Design review of a helical minibinder for a Synechococcus YchJ-like domain

The site on this target, a YchJ-like middle NTF2-like domain-containing protein from an unclassified Synechococcus, posed a problem of mixed chemistry. Its β-strands placed several glutamates and an arginine beside small polar and aliphatic side chains, so a binder had to cover greasy patches without stranding charges. Every structure and binding outcome here was computed, and none was measured.

Target sequence: MHWATTRAETAEQLMRSRYTAFVLGDVDYLIATHLDPEAPLERRRRELRNSCRKTRWLGLEIEAVEAGGIQDVEGTVTFKASFSEGGHRHSLQEVSLFERRSRDLNGEWVYLRALALTQ

Starting binder, 65 residues: SAEIAELLRDAGRLTKRYFRRFGKAIKKGDVAAFKKALKEFNVTMKLVGQTYKRLVKEALEAANN

Here is the predicted structure of the unmutated complex.
């Protein structure tokens, strides 16, 4: 049984669900929800599996949400995520871009790319 | 570089959205909405600025090697 039983209605919901997928190591969910046409599937899968194996997520704080609502086709989420790697604590801060597929109100939300990223 | 150009385009669109949000809050006299939007804008643009500085530094380092 898949832990994600309903589709995200907003960009924030999608972002939070992707955080959960990173915690659970659900690589297929991360691939399915990321619009990344340039990377071969097997490379994306391997890299995500390695990343999820090395990283222990400690918490998530949403700092801003712009657009990305039920009636929107794009939106951004600014967040800070804390994690442990190699016995050391780190944080990641990102401004993430989200879009509905085909920019259609009936399209599912997907992650597009990081607009801004600091670690 | 292509990464810097993309950052600037994305940041420009985002800034326009925040300015619309500021204007809407001002028109309504909604002080709480204005303060929330301003706090969110400030934290977001700080990250944009930090990312811009890093990309510029990386581009300059690549050009000098």
């Amino acid at each position: 049984m898949h832990w994600a039983t309903t589709r995200a209605e907003t960009a924030e919901q999608l972002m939070r669900s992707r955080y959960t997928a990173f915690v659970l190591g659900d690589v297929d969910y991360l691939i399915a929800t990321h619009l990344d046409p340039e990377a071969p599937l097997e490379r994306r899968r391997r890299e995500l599996r390695n990343s999820c194996r090395k990283t222990r997520w400690l918490g998530l704080e949403i700092e801003a949400v712009e657009a990305g609502g039920i009636q929107d086709v794009e939106g951004t989420v600014t967040f800070k995520a804390s994690f442990s790697e190699g016995g050391h604590r780190h944080s990641l801060q990102e401004v993430s871009l989200f879009e509905r597929r085909s920019r259609d109100l009936n399209g599912e939300w997907v992650y597009l790319r990081a607009l801004a990223l600091t670690q | 570089s292509a990464e810097i150009a993309e950052l600037l385009r994305d940041a420009g669109r985002l800034t326009k959205r925040y300015f619309r949000r500021f204007g809407k809050a001002i028109k309504k006299g909604d002080v709480a909405a204005f303060k929330k939007a301003l706090k969110e804008f400030n934290v977001t643009m700080k990250l944009v600025g930090q990312t811009y500085k890093r990309l510029v530094k990386e581009a300059l380092e690549a050009a000098n090697n």

In the starting model, binder helix 1 ran from target R113 and L115 to the acidic E66 and E74. Helix 2 lay across target E63, A64, T78, Q93, V95 and A116 through T118. Replacements always refer to the binder, and each design was compared with the baseline, the best design up to that point.

Design 1. Y18→S + L47→A was predicted to lower affinity sharply. Binder Y18 had rested against target E66, and L47 against target Q93 and V95. The variant could not be placed with confidence. Shrinking a side chain on each helix probably removed too much packing surface.

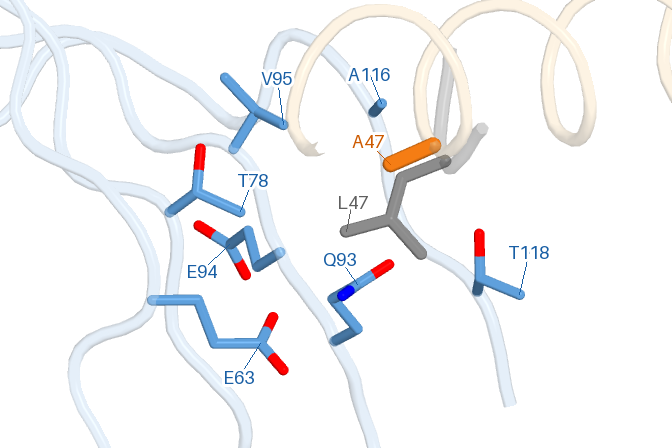
L47→A near target Q93, E94 and V95, with the old side chain in gray, the new one in orange and target residues in blue. Throughout, dashed lines are the polar contacts of just the one model drawn; some don't hold up in repeat predictions, and the text doesn't count them.

Design 2. The binder carrying R17→K + Y18→K fell far short of the baseline in predicted binding. Both original residues had packed against target E66, with R17 also forming a salt bridge to target E74. No reliable pose emerged, suggesting that positive charge alone could not substitute for the flat guanidinium and aromatic groups.

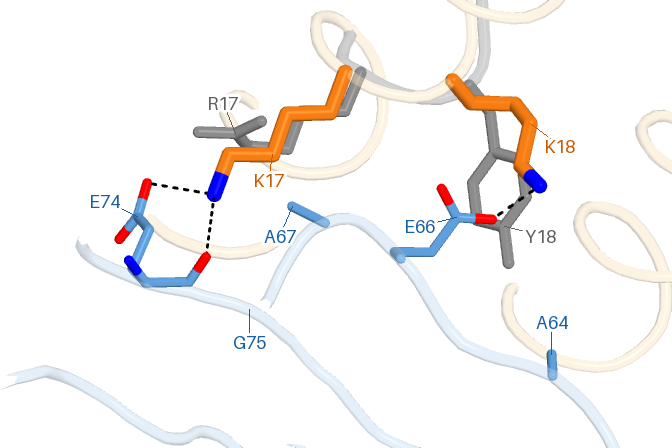
R17→K + Y18→K near target E66, A67 and E74.

Design 3. Under E6→D + R21→Y, the modelled interface became weaker. Binder E6 had paired with target R113, while R21 had hydrogen-bonded to the backbone of target V65 and paired with E66. Neither new residue kept a stable contact, and binder R54 lost its hydrogen bond to the target L117 backbone. Aspartate may have been too short to reach R113.

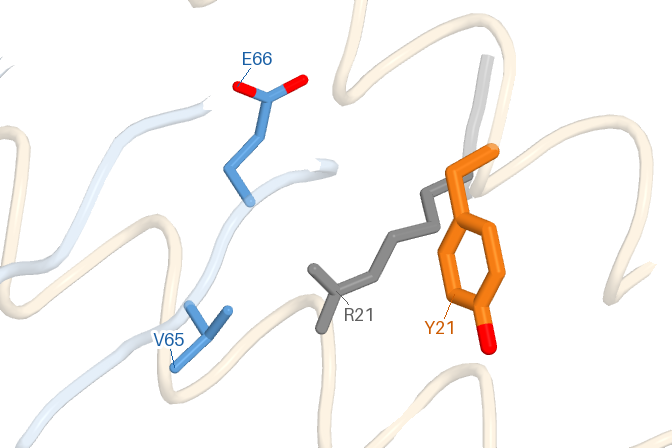
R21→Y beside target V65 and E66.

Design 4. K27→E + K35→D was classed as strongly affinity-enhancing in the prediction and became the baseline. Neither position, on helix 1 and helix 2 respectively, engaged the target steadily before or after, so contacts did not explain the gain. Reducing the positive charge of this lysine- and arginine-rich binder may have favored its fold or placement.

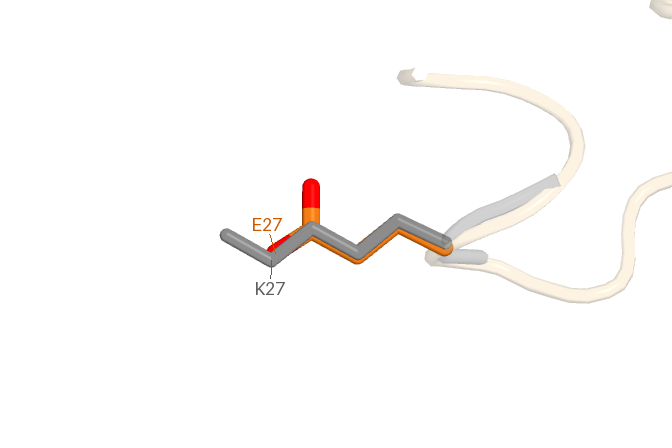
K27→E, with no target residue near enough to draw.

Design 5. With Q50→F + R54→I, predicted binding was worse. On helix 2, Q50 had leaned on target T118 and R54 had hydrogen-bonded to the target L117 backbone. Both contacts disappeared. Isoleucine has no side-chain donor for such a bond, and neither hydrophobic residue found steady packing in exchange.

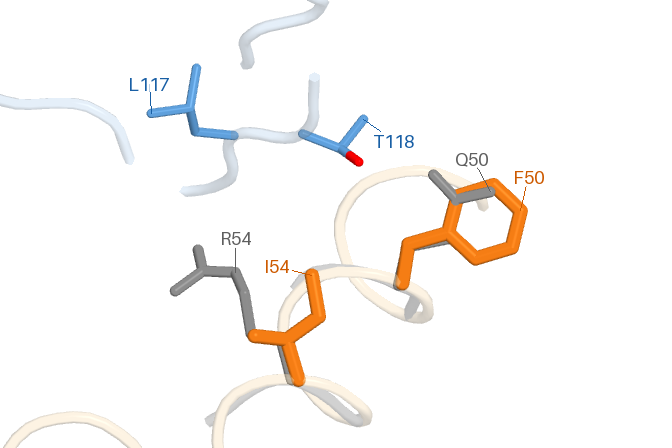
Q50→F + R54→I near target L117 and T118.

Design 6. R17→D + R54→K shifted predicted binding far in the unfavorable direction. The binder adopted another pose, in which D17 had no lasting contact and K54 paired with target D28 instead of bonding to L117. An aspartate in the original arrangement would have faced target E66 and E74, so repulsion plausibly contributed.

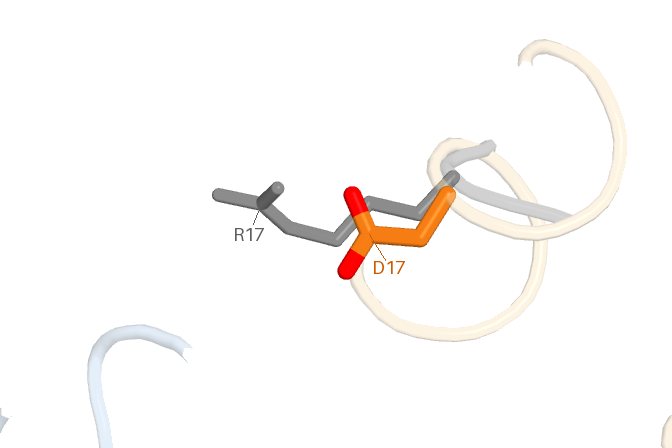
R17→D, with the old binder laid onto the new pose and no target residue near enough to draw.

Design 7. L14→D + L47→I was predicted to reduce affinity greatly. Binder L14 had covered target E66, and L47 had covered Q93 and V95; the new complex was too uncertain to read. Aspartate would have put acid against acid, while β-branched isoleucine may have fitted less well than leucine.

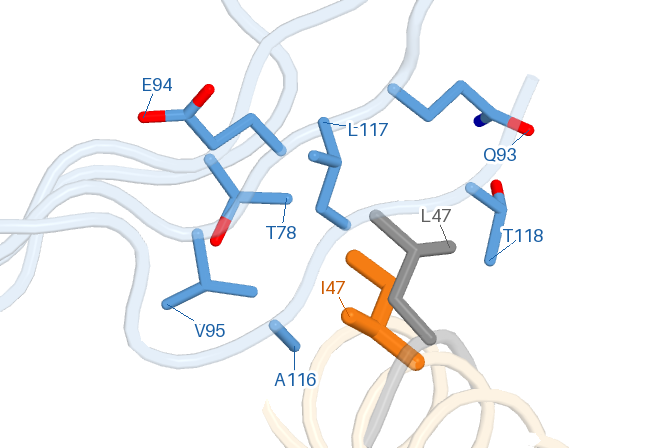
L47→I near target Q93, E94 and V95, with the variant laid onto the earlier design's pose.

Design 8. The binder with L14→A + E40→D underperformed the baseline in predicted binding. Binder D40 still sat against target A64, as E40 had, but A14 only grazed target E66. Lost leucine packing was the likelier cause, although neither replacement was tried alone.

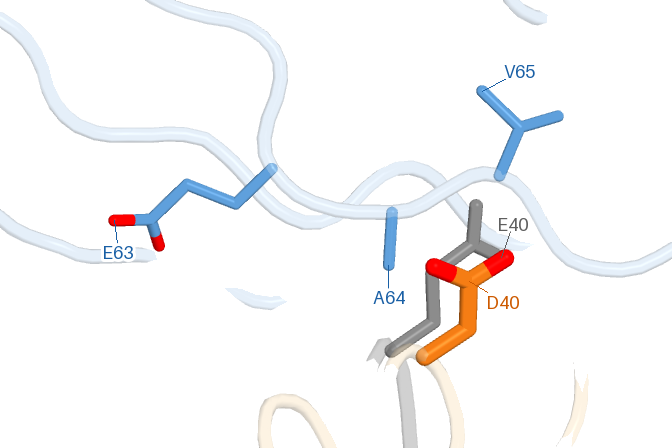
E40→D beside target E63, A64 and V65.

Design 9. Under V48→W + T51→F, the computed interface became much weaker. Binder W48 pressed on target L115 and A116, which valine had only brushed, and F51 lay against L115 through L117. However, the hydrogen bond from binder T51 to the L117 backbone vanished, as did binder Q50's contact with target T118. The added bulk seemed a poor trade for that close polar fit.

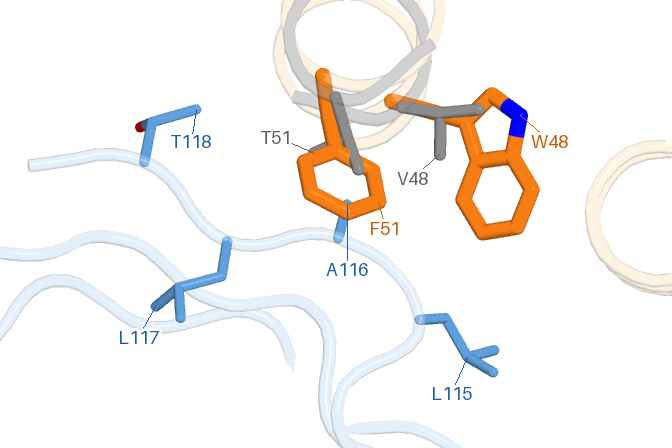
V48→W + T51→F beside target L115, A116, L117 and T118.

Design 10. E40→L + L47→W was classed as strongly affinity-reducing in the prediction. Binder E40 had met target A64, and L47 had met Q93 and V95, but the variant had no dependable pose. Tryptophan may have been too large for a spot that leucine already fitted.

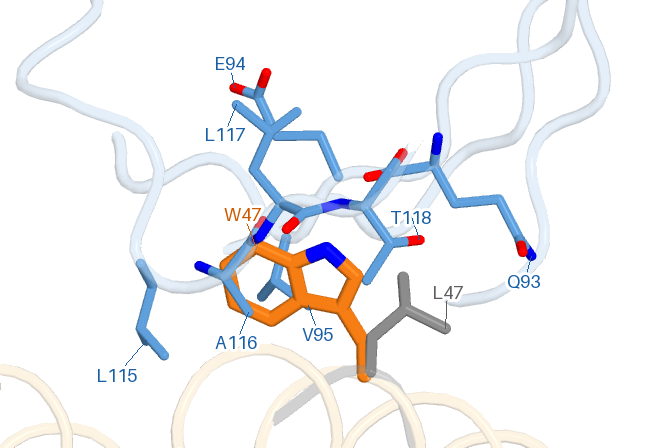
L47→W near target Q93, V95 and A116, with the variant laid onto the earlier design's pose.

Design 11. With R20→K + R21→Y, predicted binding was better, and both replacements joined K27→E + K35→D in the baseline. Binder position 20 had no steady contact either way. Y21 gave up arginine's bond to the target V65 backbone and salt bridge to E66, instead packing against E66 and hydrogen-bonding to it. A phenol can both cover a glutamate's carbon chain and donate to its carboxylate. The same tyrosine had found no stable contact in design 3, alongside E6→D and on the earlier baseline, so its value apparently depended on context.

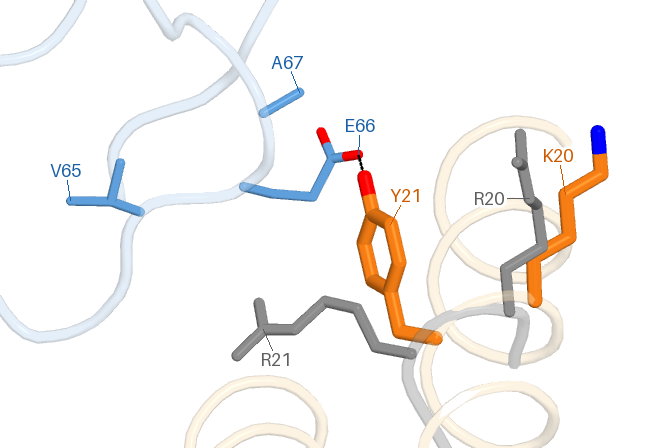
R20→K + R21→Y near target V65, E66 and A67.

Design 12. L14→R + Q50→Y moved predicted binding well below the baseline. Binder L14 had lain against target E66 and Q50 against T118; afterwards the binder's position was uncertain. Arginine offered E66 a complementary charge, but this position may have needed leucine's compact nonpolar shape more. The tyrosine could equally have been responsible.

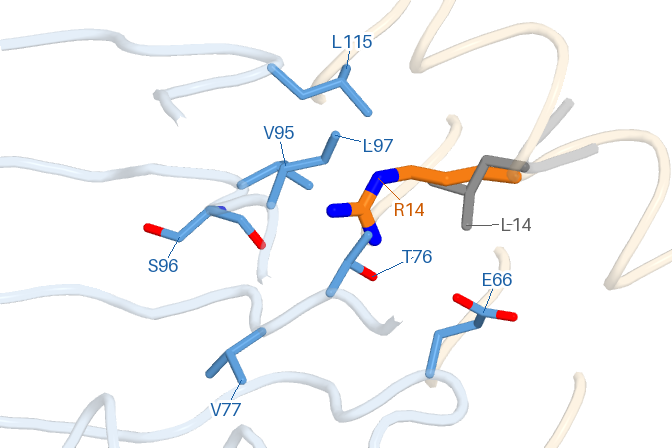
L14→R near target E66, T76 and L97, with the variant laid onto the earlier design's pose.

Design 13. D10→W + R13→K was predicted to lower affinity substantially. Binder W10 spread over target E74, L97 and L115 but forfeited aspartate's salt bridge to R113. K13 scarcely reached target E74, with which R13 had paired in the baseline. Binder E6, Y21 and Q50 also lost packing, suggesting a disturbance across both helices.

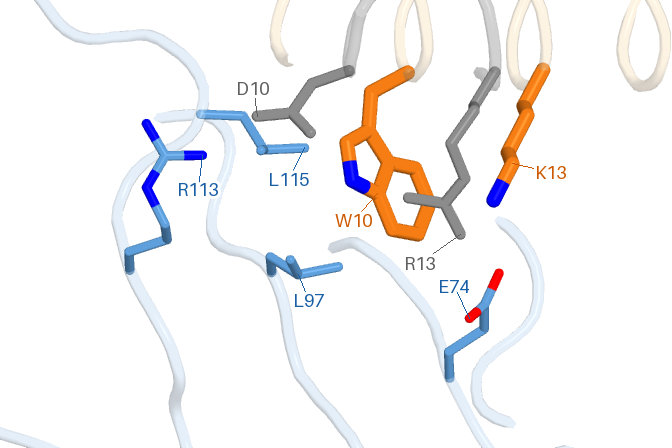
D10→W + R13→K near target E74, L97, R113 and L115.

Design 14. The binder carrying E6→H + T51→L trailed the baseline badly in predicted binding and had no trustworthy pose. Histidine removed an acidic partner of target R113. Leucine removed the hydroxyl from a residue that had packed against target A116 and hydrogen-bonded to the L117 backbone. Either loss could have loosened the complex.

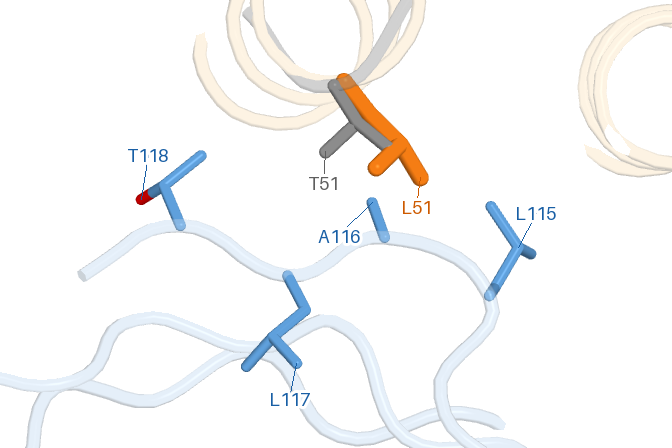
T51→L near target A116 and L117, with the variant laid onto the earlier design's pose.

Design 15. Under E6→I + D10→Q, the predicted interface became far weaker. Both acids, a turn apart on helix 1, had formed salt bridges with target R113, and D10 had also touched L115. The variant could not be docked reliably, consistent with R113 needing a countercharge.

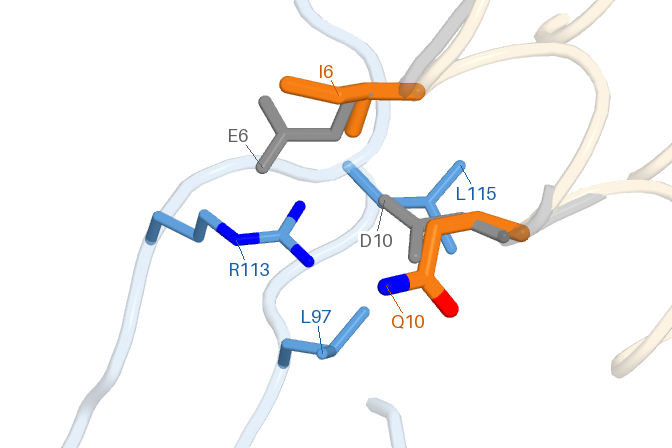
E6→I + D10→Q near target R113 and L115, with the variant laid onto the earlier design's pose.

Design 16. L7→P + R17→M was classed as strongly affinity-reducing in the prediction. Binder P7 lost leucine's contact with target L115. M17 lay over target E74, G75 and T76, without arginine's salt bridges to E66 and E74. Binder R13 reached target L97 and E99, and L14 moved from E66 to T76, while the Y21 hydrogen bond and Q50 packing were lost. Helix 1 appeared to have slipped, perhaps through proline's distortion or the missing charge.

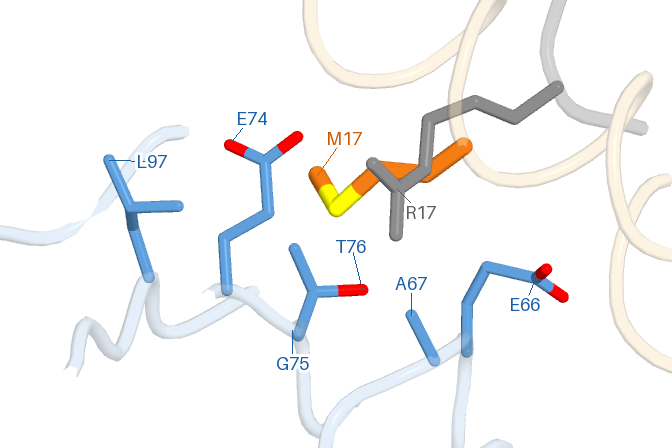
R17→M near target E66, E74, G75 and T76.

Design 17. With V43→G + L47→M, predicted binding was much worse. Binder V43 had rested on target E63, and L47 on Q93, E94 and V95; no convincing pose remained. Glycine removed a side chain and tends to destabilize helices, while flexible methionine may have packed less firmly than leucine.

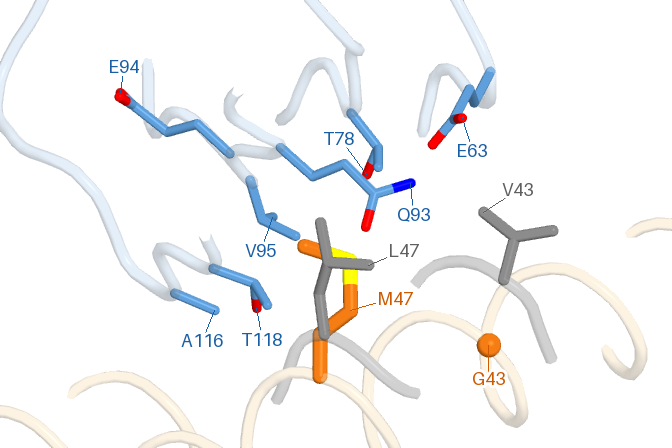
V43→G + L47→M near target E63, Q93, E94 and V95.

The best overall was design 11, carrying R20→K + R21→Y + K27→E + K35→D. It was predicted to bind far better than the starting binder, with a confidently modelled interface.

Final binder: SAEIAELLRDAGRLTKRYFKYFGKAIEKGDVAAFDKALKEFNVTMKLVGQTYKRLVKEALEAANN

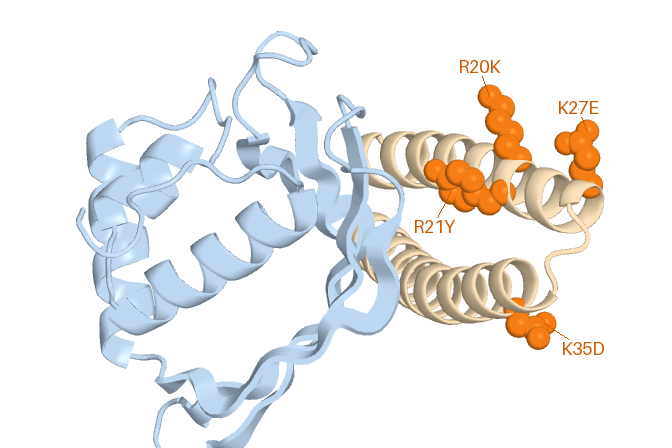
The final complex, with the target in pale blue, the binder in pale orange and side chains that differ from the start as orange spheres.

Because replacements came in pairs, preferences at single positions remained inferences. On helix 1, the predictions favored acids at binder positions 6 and 10 for target R113, leucine at 7 for L115, and arginines at 13 and 17 for E74. Target E66 was best surrounded by binder L14, R17, Y18 and, in the final context, Y21.

On helix 2, they favored moderately sized side chains: binder E40 and V43 over target A64 and E63, T44 hydrogen-bonded to T78, L47 over Q93 through V95, and Q50 against T118. Hydrogen-bonding residues suited positions 51 and 54, which met the exposed backbone of target L117. Away from the interface, the acidic pair E27 and D35 was favored over lysines.

The predictions argued against designs that placed acids at 14 or 17, stripped the charges facing target R113, put proline or glycine within the helices, or exchanged L47. They also disfavored trading polar contacts for bulky hydrophobic ones at 10, 50, 51 and 54.